Side-chain recognition between a helical minibinder and a DUF1476 protein

The starting design is a 77-residue minibinder with three helices, set against a largely helical surface of a DUF1476 domain-containing protein from Bradyrhizobium sp. All structures and binding outcomes described here come from computational prediction, not experiment.

Target: MRDRAERYADNKARRHGTMTTLDKRENAFEAEFAHQEELKFRARERAVRNLAIWAAGRLGKAGDALDAYARDVVDADITSPAIDATIKRVAEVLAPHGIGEKEIRRMMDRLMSAADLELRSPGQPSS

Starting design: SAEELRERLAEALELAAEAELSEEQEEYIQLYANAFNKALEEYIANGGSRGIFGFALRNVFQIKEIVEEADEEAAAQ

Predicted complex (target, then binder):
């Protein structure tokens, strides 16, 4: 009895071995799905980077120290399943400066919206 | 590394194989696996970019979330 991983592989191989009009539409849908997921990832990456730059400024960091902090925050976020870990990480360092999780989440929401707009402008079809 | 990314996808797909998945959940897992494979090809071709690694890994996270949702639904039955 085959397991589910082998069944997934069999189904994918069957689809790739036959190119019909339906297969072409499925490939286009799969490509668009992957493209939209990449845009979501890039928007999150940009927003997290800008959040880290903002936070670094509140910590008094500049130049190389600011860049290093921003890189560290982005690298940690890339391996995090959810944004909440990143927001809490930034909140821990900003708490002594009187900036709490609610303000950080509000800033992140603004940065996500800005990143979505920026990525949609240069070549993304839009509504 | 590419080996690490392949291991993470394989683990997620093994979890999916043991879960009670709806047809829609199976379709989305396939979509995320396809996106992962595209990202892995780009990762190898571009010398291991951190951003491409992160995007590939994000798709694995999405697969694991679907499996967790399916397990919660099964437990609720």

The binder's first helix and the following loop meet target Arg4. On its second helix, Tyr28, Leu31 and Tyr32 gather around target Phe33. On its third, Phe55 rests against target Glu37, Glu38 and Phe41, Leu57 and Phe61 cover target Thr79, Arg50 pairs with target Asp75, and Arg58 reaches target Ser80. All changes are made in the binder, each variant building on the best design so far.

The N59G variant is predicted to perform worse than the starting design. Binder Asn59 only grazes target Glu37, and glycine makes no lasting contact. So little is lost that the cost may lie in glycine's tendency to loosen a helix.

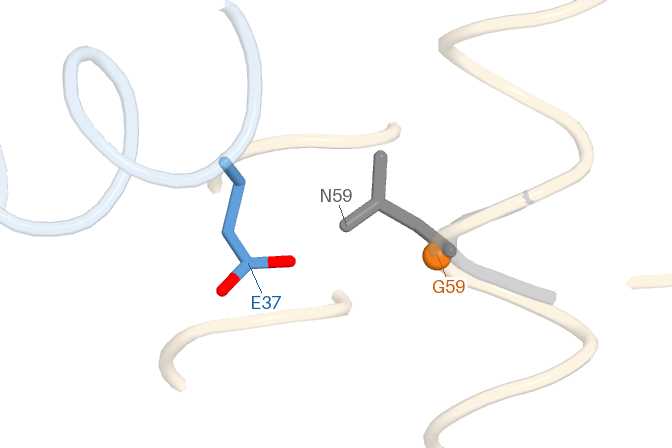
N59G beside target Glu37, with the old side chain in gray, the new in orange and target residues in blue. Throughout, dashed lines are the polar contacts of just the one model drawn; the text counts only contacts that most of the models share.

A17Q+G51Q+F55W seems, in the model, to diminish affinity. Binder Ala17 lies against target Arg4 with a backbone hydrogen bond, whereas glutamine only brushes target Ala5. Gln51 adds little, and Trp55 keeps target Glu38 and Phe41 but loses Glu37. Either loss could matter.

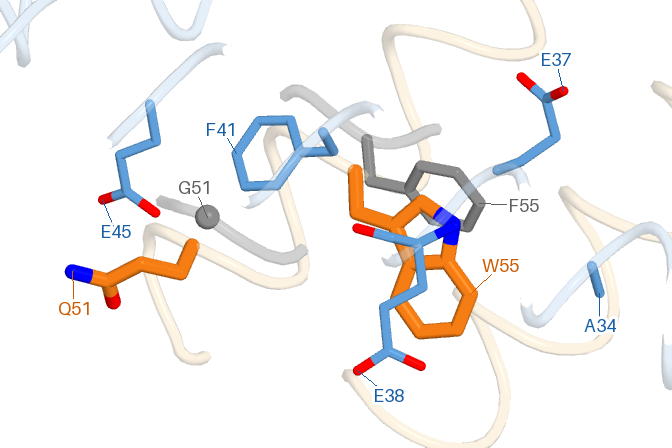
F55W and G51Q near target Glu37, Glu38, Phe41 and Glu45.

The predicted effect of R58N on binding is positive. Binder Arg58 hydrogen-bonds to the backbone of target Ser80, but also brings its positive charge close to target Arg44. The shorter, neutral asparagine settles against target Phe41 instead, and relief of repulsion plausibly outweighs the lost bond. This becomes the best design so far.

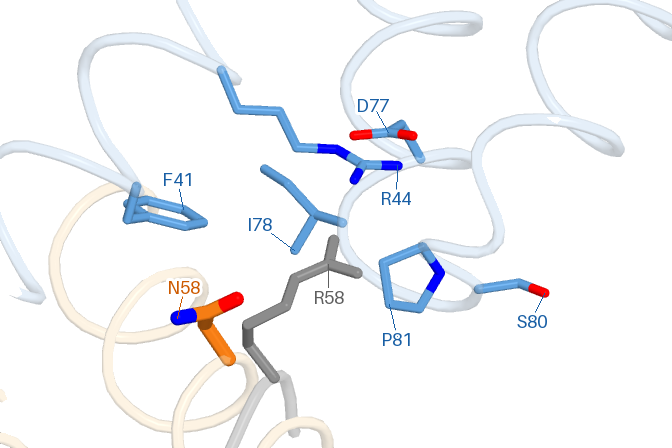
R58N with target Phe41, Arg44 and Ser80.

E18D+I29Y+L31E+K38A leaves a far weaker binder by prediction, with no reliable placement on the target. Three of the replaced residues are marginal contacts, but binder Leu31 nestles among target Phe29, Glu30 and Phe33. A carboxylate beside two aromatic rings and another acid is the likeliest culprit, though it is not tested alone.

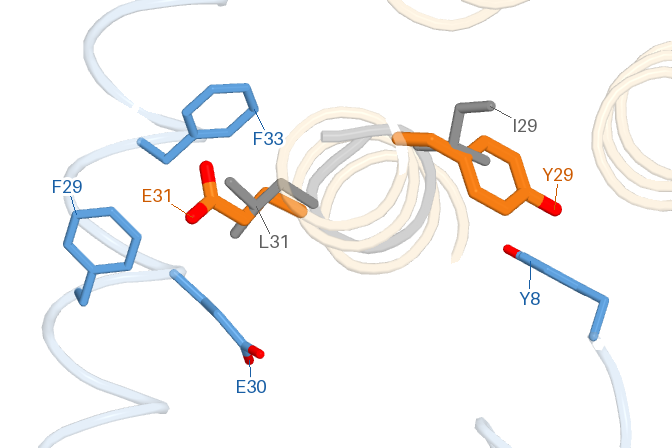
L31E and I29Y, laid onto the earlier design's pose, with target Tyr8, Phe29, Glu30 and Phe33.

Modeling suggests that, upon A17M+K38V+R50Y+F55M, the binder loses much of its affinity. No convincing complex forms. The variant gives up both Arg50's salt bridge to target Asp75 and the Phe55 ring beside target Phe41, so the damage cannot be traced to one change.

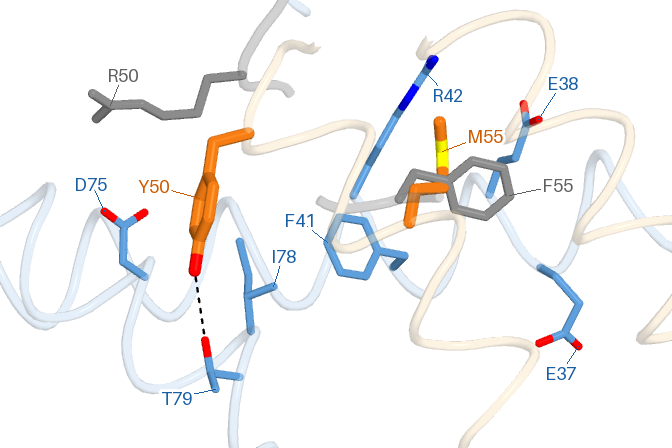
F55M and R50Y with target Glu37, Glu38, Phe41 and Asp75.

The R50D variant is expected to perform far worse than the best design so far. Binder Arg50 bridges to target Asp75, despite also lying against the like-charged target Arg71. Aspartate holds neither, and the binder shifts. A short acid probably fails because it cannot supply the reach or charge that complements Asp75.

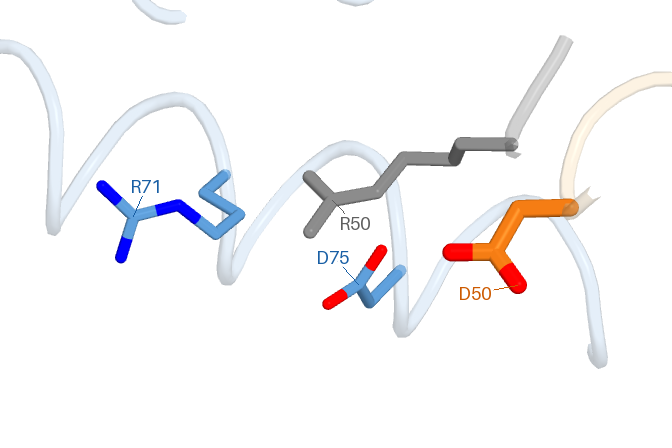
R50D with target Arg71 and Asp75.

L31K+K38E+N58R appears to diminish predicted affinity sharply, and the binder finds no dependable position. It puts a charge into Leu31's aromatic surroundings, reverses the charge at peripheral position 38, and restores the arginine that earlier sat near target Arg44. These liabilities may add up.

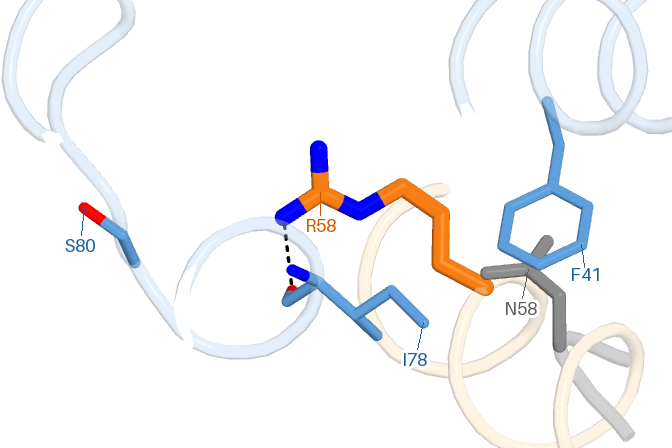
N58R with target Phe41, Ile78 and Ser80.

The computed effect of E20S+L31Y+A33G is strongly negative, and the model cannot place the binder with confidence. Serine cannot reproduce binder Glu20's salt bridge to target Arg4, tyrosine may be too bulky for Leu31's site, and glycine may weaken the second helix.

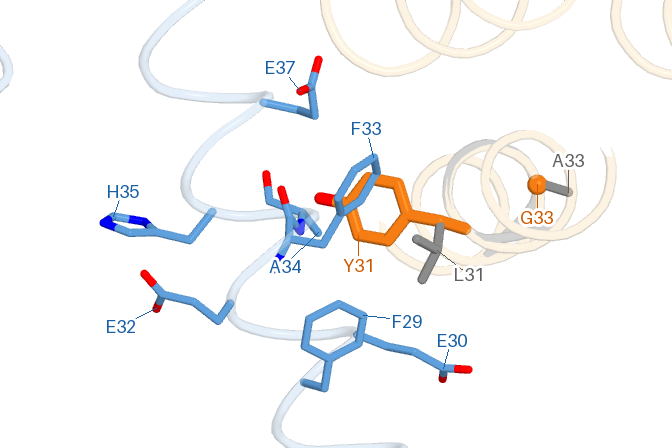
L31Y and A33G, laid onto the earlier design's pose, with target Phe29, Glu30 and Phe33.

A17S+N34Y+I52L+E68K leaves an about equally good binder in the prediction and is not kept. As the binder shifts, Tyr34 retains asparagine's contact with target Glu30, extends to target Ala34 and hydrogen-bonds to target Glu26. Ser17 loses alanine's hold on target Ala5, while positions 52 and 68 stay clear of the target. Gains and losses may cancel.

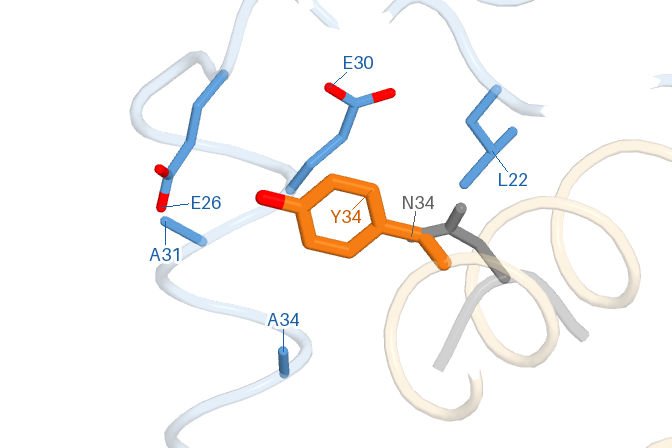
N34Y with target Glu26, Glu30 and Ala34.

Modeling suggests that L31K alone costs the binder much of its affinity. Lysine still lies against target Phe33 but loses Phe29 and Glu30, and forms no salt bridge with that acid. The site apparently rewards leucine's close nonpolar fit more than an opposite charge.

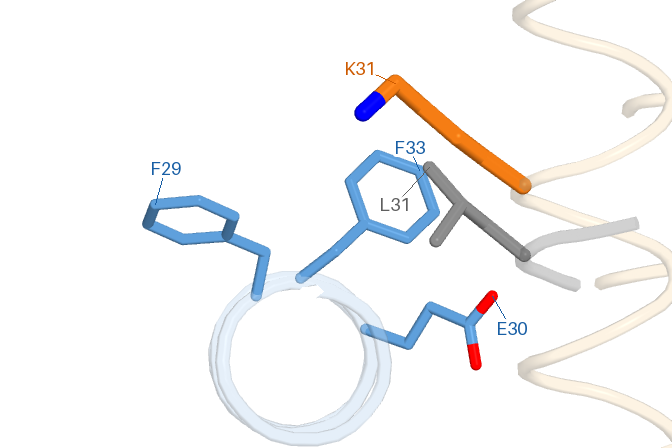
L31K with target Phe29, Glu30 and Phe33.

The Q30E+G51L+D71N variant is predicted to perform on par with the best design so far and is set aside. Binder Leu51 rests on target Phe41, which glycine scarcely reaches, while binder position 30 loses faint contacts with target Tyr8 and Arg15. Asn71 stays off the interface, and the binder shifts without net benefit.

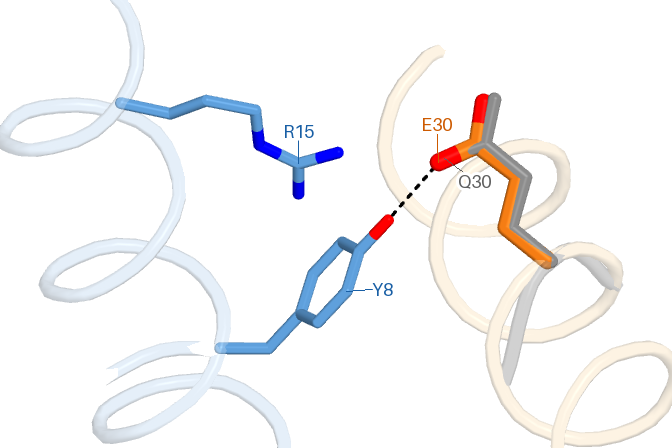
Q30E with target Tyr8 and Arg15, the old binder laid onto the new pose.

E23P+S49D+G51L seems to enhance modeled affinity, and all three changes are carried forward. Only Leu51 touches the target, now against Glu45. Leucine offers more surface than glycine and suits a helix better, but it brings no net gain in the preceding variant, so binder Pro23 and Asp49 may contribute indirectly.

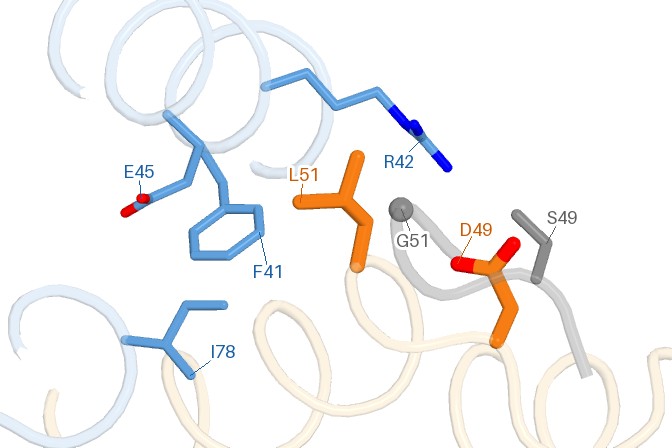
G51L and S49D near target Phe41, Arg42 and Glu45.

The predicted effect of N37A+E42R+R50W+F61D is negative. Binder Arg42 turns a like-charge approach to target Glu38 into a salt bridge, and Trp50 trades the Asp75 bridge for packing on target Ile78 and Thr79. Asp61 largely abandons phenylalanine's contacts with target Thr79 and Pro81, while Ala37 touches nothing. The new interactions apparently do not repay the losses.

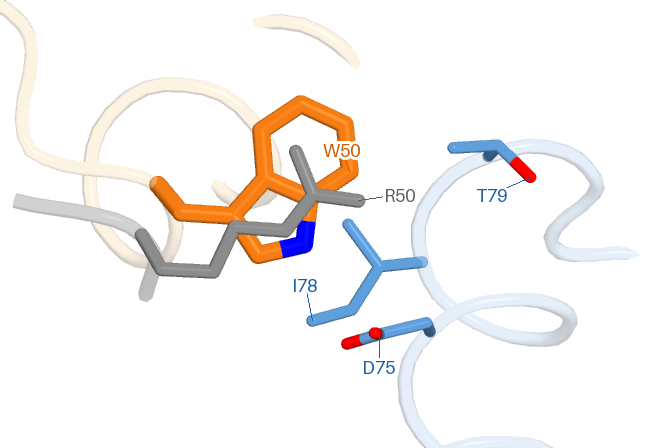
R50W with target Asp75, Ile78 and Thr79.

A33V+K38L+N58Q+N59Q leaves the binder weaker by prediction. Val33 gains target Tyr8, Gln58 keeps target Phe41 and Gln59 skims target Glu37, but Leu38 draws back from target Ala34 and the binder shifts. These contacts do not clearly explain the decline.

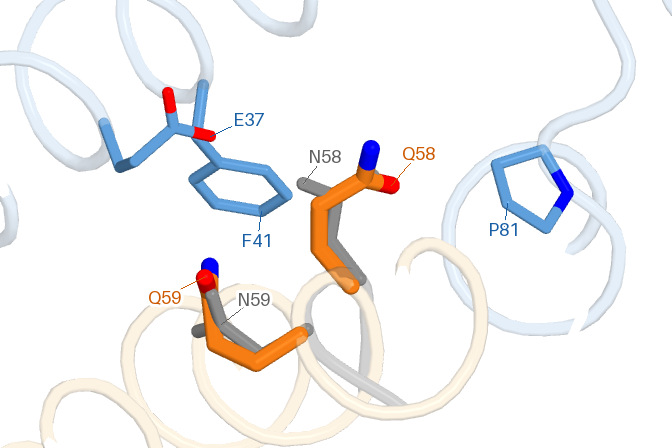
N58Q and N59Q with target Glu37, Phe41 and Pro81.

Modeling suggests that, upon A16I+Y28V+G54L+F55I, affinity falls steeply, with no trustworthy bound arrangement. Binder Tyr28 and Phe55, which lie against target Phe33 and Phe41 respectively, both give way to smaller, branched side chains. Leu54 may also crowd the space near target Phe41 and Ile78.

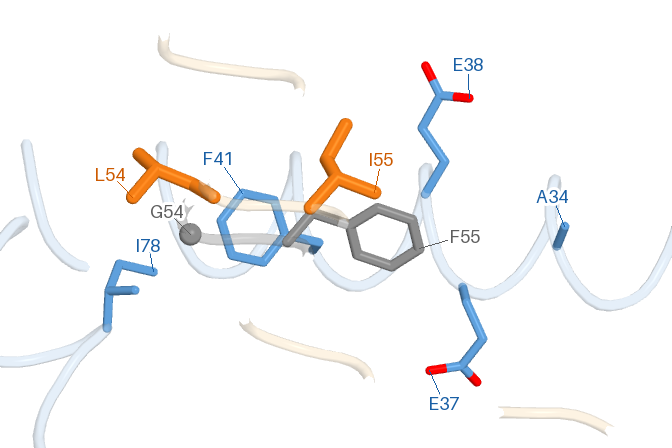
F55I and G54L with target Glu37, Glu38, Phe41 and Ile78.

The E27K+N34Y+A39G+N46S variant is predicted to outperform the best design so far and replaces it. Where binder Asn34 meets only target Glu30, tyrosine spreads across Glu30, Ala31 and Ala34. The other new residues make no steady contact, but binder Ala35 gains target Phe33 and Leu51 gains target Arg42. The broader packing is a plausible cause, although N34Y is never tested alone and its earlier combination is neutral.

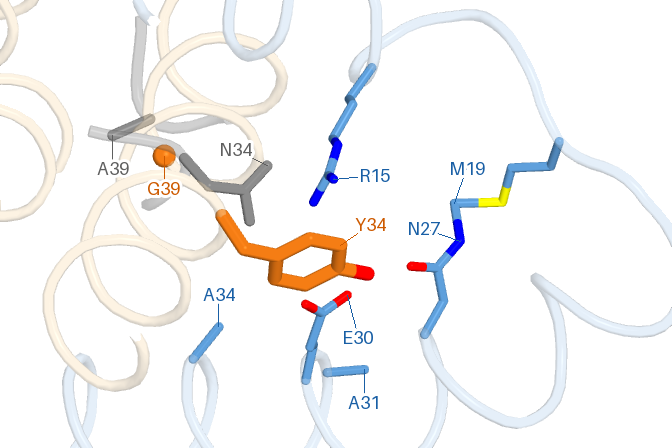
N34Y and A39G near target Glu30, Ala31 and Ala34.

N58I seems to diminish computed affinity greatly. Isoleucine still touches target Phe41, but the binder shifts and its Leu51 loses target Arg42. Contact with the ring is evidently not enough, and a nonpolar side chain branched near the backbone may fit this spot less well than asparagine.

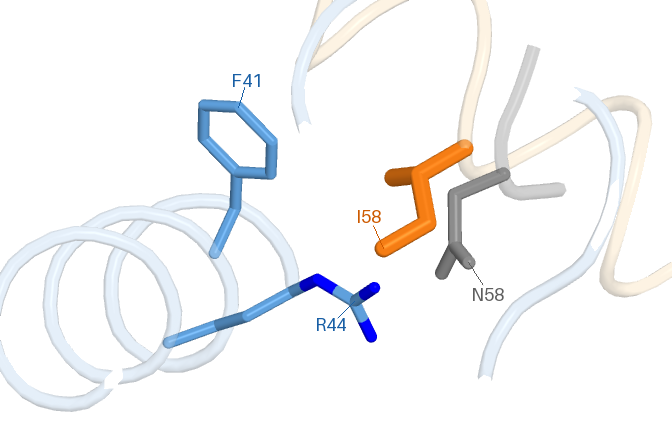
N58I with target Phe41 and Arg44.

The predicted effect of A17G+L31I+A33L is strongly negative. Binder Ile31 keeps target Glu30 and Phe33 but misses Phe29, Gly17 releases target Ala5, and Leu33 loses a slight touch on target Lys12. Binder Ala35, Leu51 and Phe61 also shed contacts. Leucine's shape may matter as well as its hydrophobicity, though the other changes could share the blame.

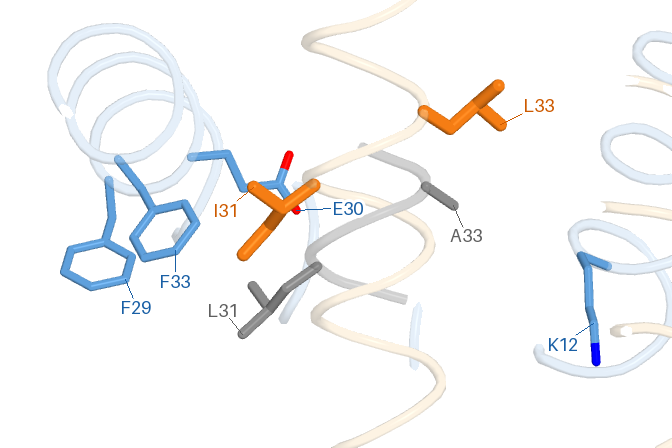
L31I and A33L with target Lys12, Phe29, Glu30 and Phe33.

The best design overall carries E23P+E27K+N34Y+A39G+N46S+S49D+G51L+R58N. It is predicted to bind far better than the starting design, with a confidently modeled interface.

Final design: SAEELRERLAEALELAAEAELSPEQEKYIQLYAYAFNKGLEEYIASGGDRLIFGFALNNVFQIKEIVEEADEEAAAQ

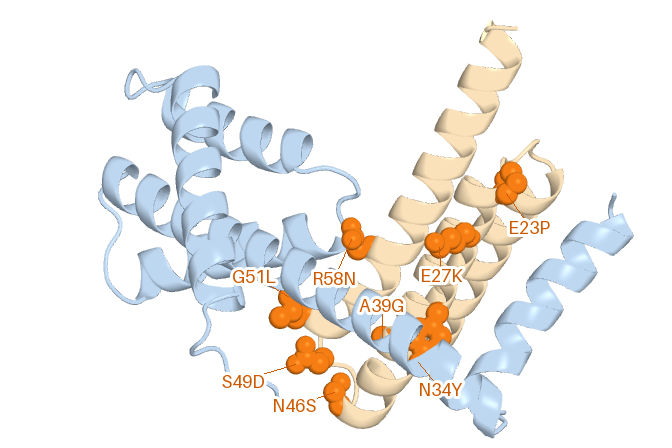
The final complex, with the target in pale blue, the binder in pale orange and side chains that differ from the start as orange spheres.

The predictions favor a binder that covers the target's exposed aromatic rings with well-fitted side chains. Around target Phe29 and Phe33, that means leucine at binder position 31, flanked by Tyr28, Tyr32 and Ala35. Around target Phe41, it means Phe55 and a small, neutral, polar residue at 58, where asparagine does best. Arginine at 50 supplies the charge partner for target Asp75, and binder Phe53, Leu57 and Phe61 cover target Thr79, with Phe61 extending to Ser80 and Pro81. Binder Leu13 and Ala17 meet target Tyr8 and Ala5. Tyr34 and Leu51 widen the interface, though their benefit appears only in combination with other changes.

The predictions weigh most clearly against lysine at binder position 31, aspartate at 50, arginine or isoleucine at 58, and glycine at 59. Variants that otherwise replace Leu31, Arg50 or the rings at 28, 55 and 61 also fare worse, although always with further changes that may share responsibility.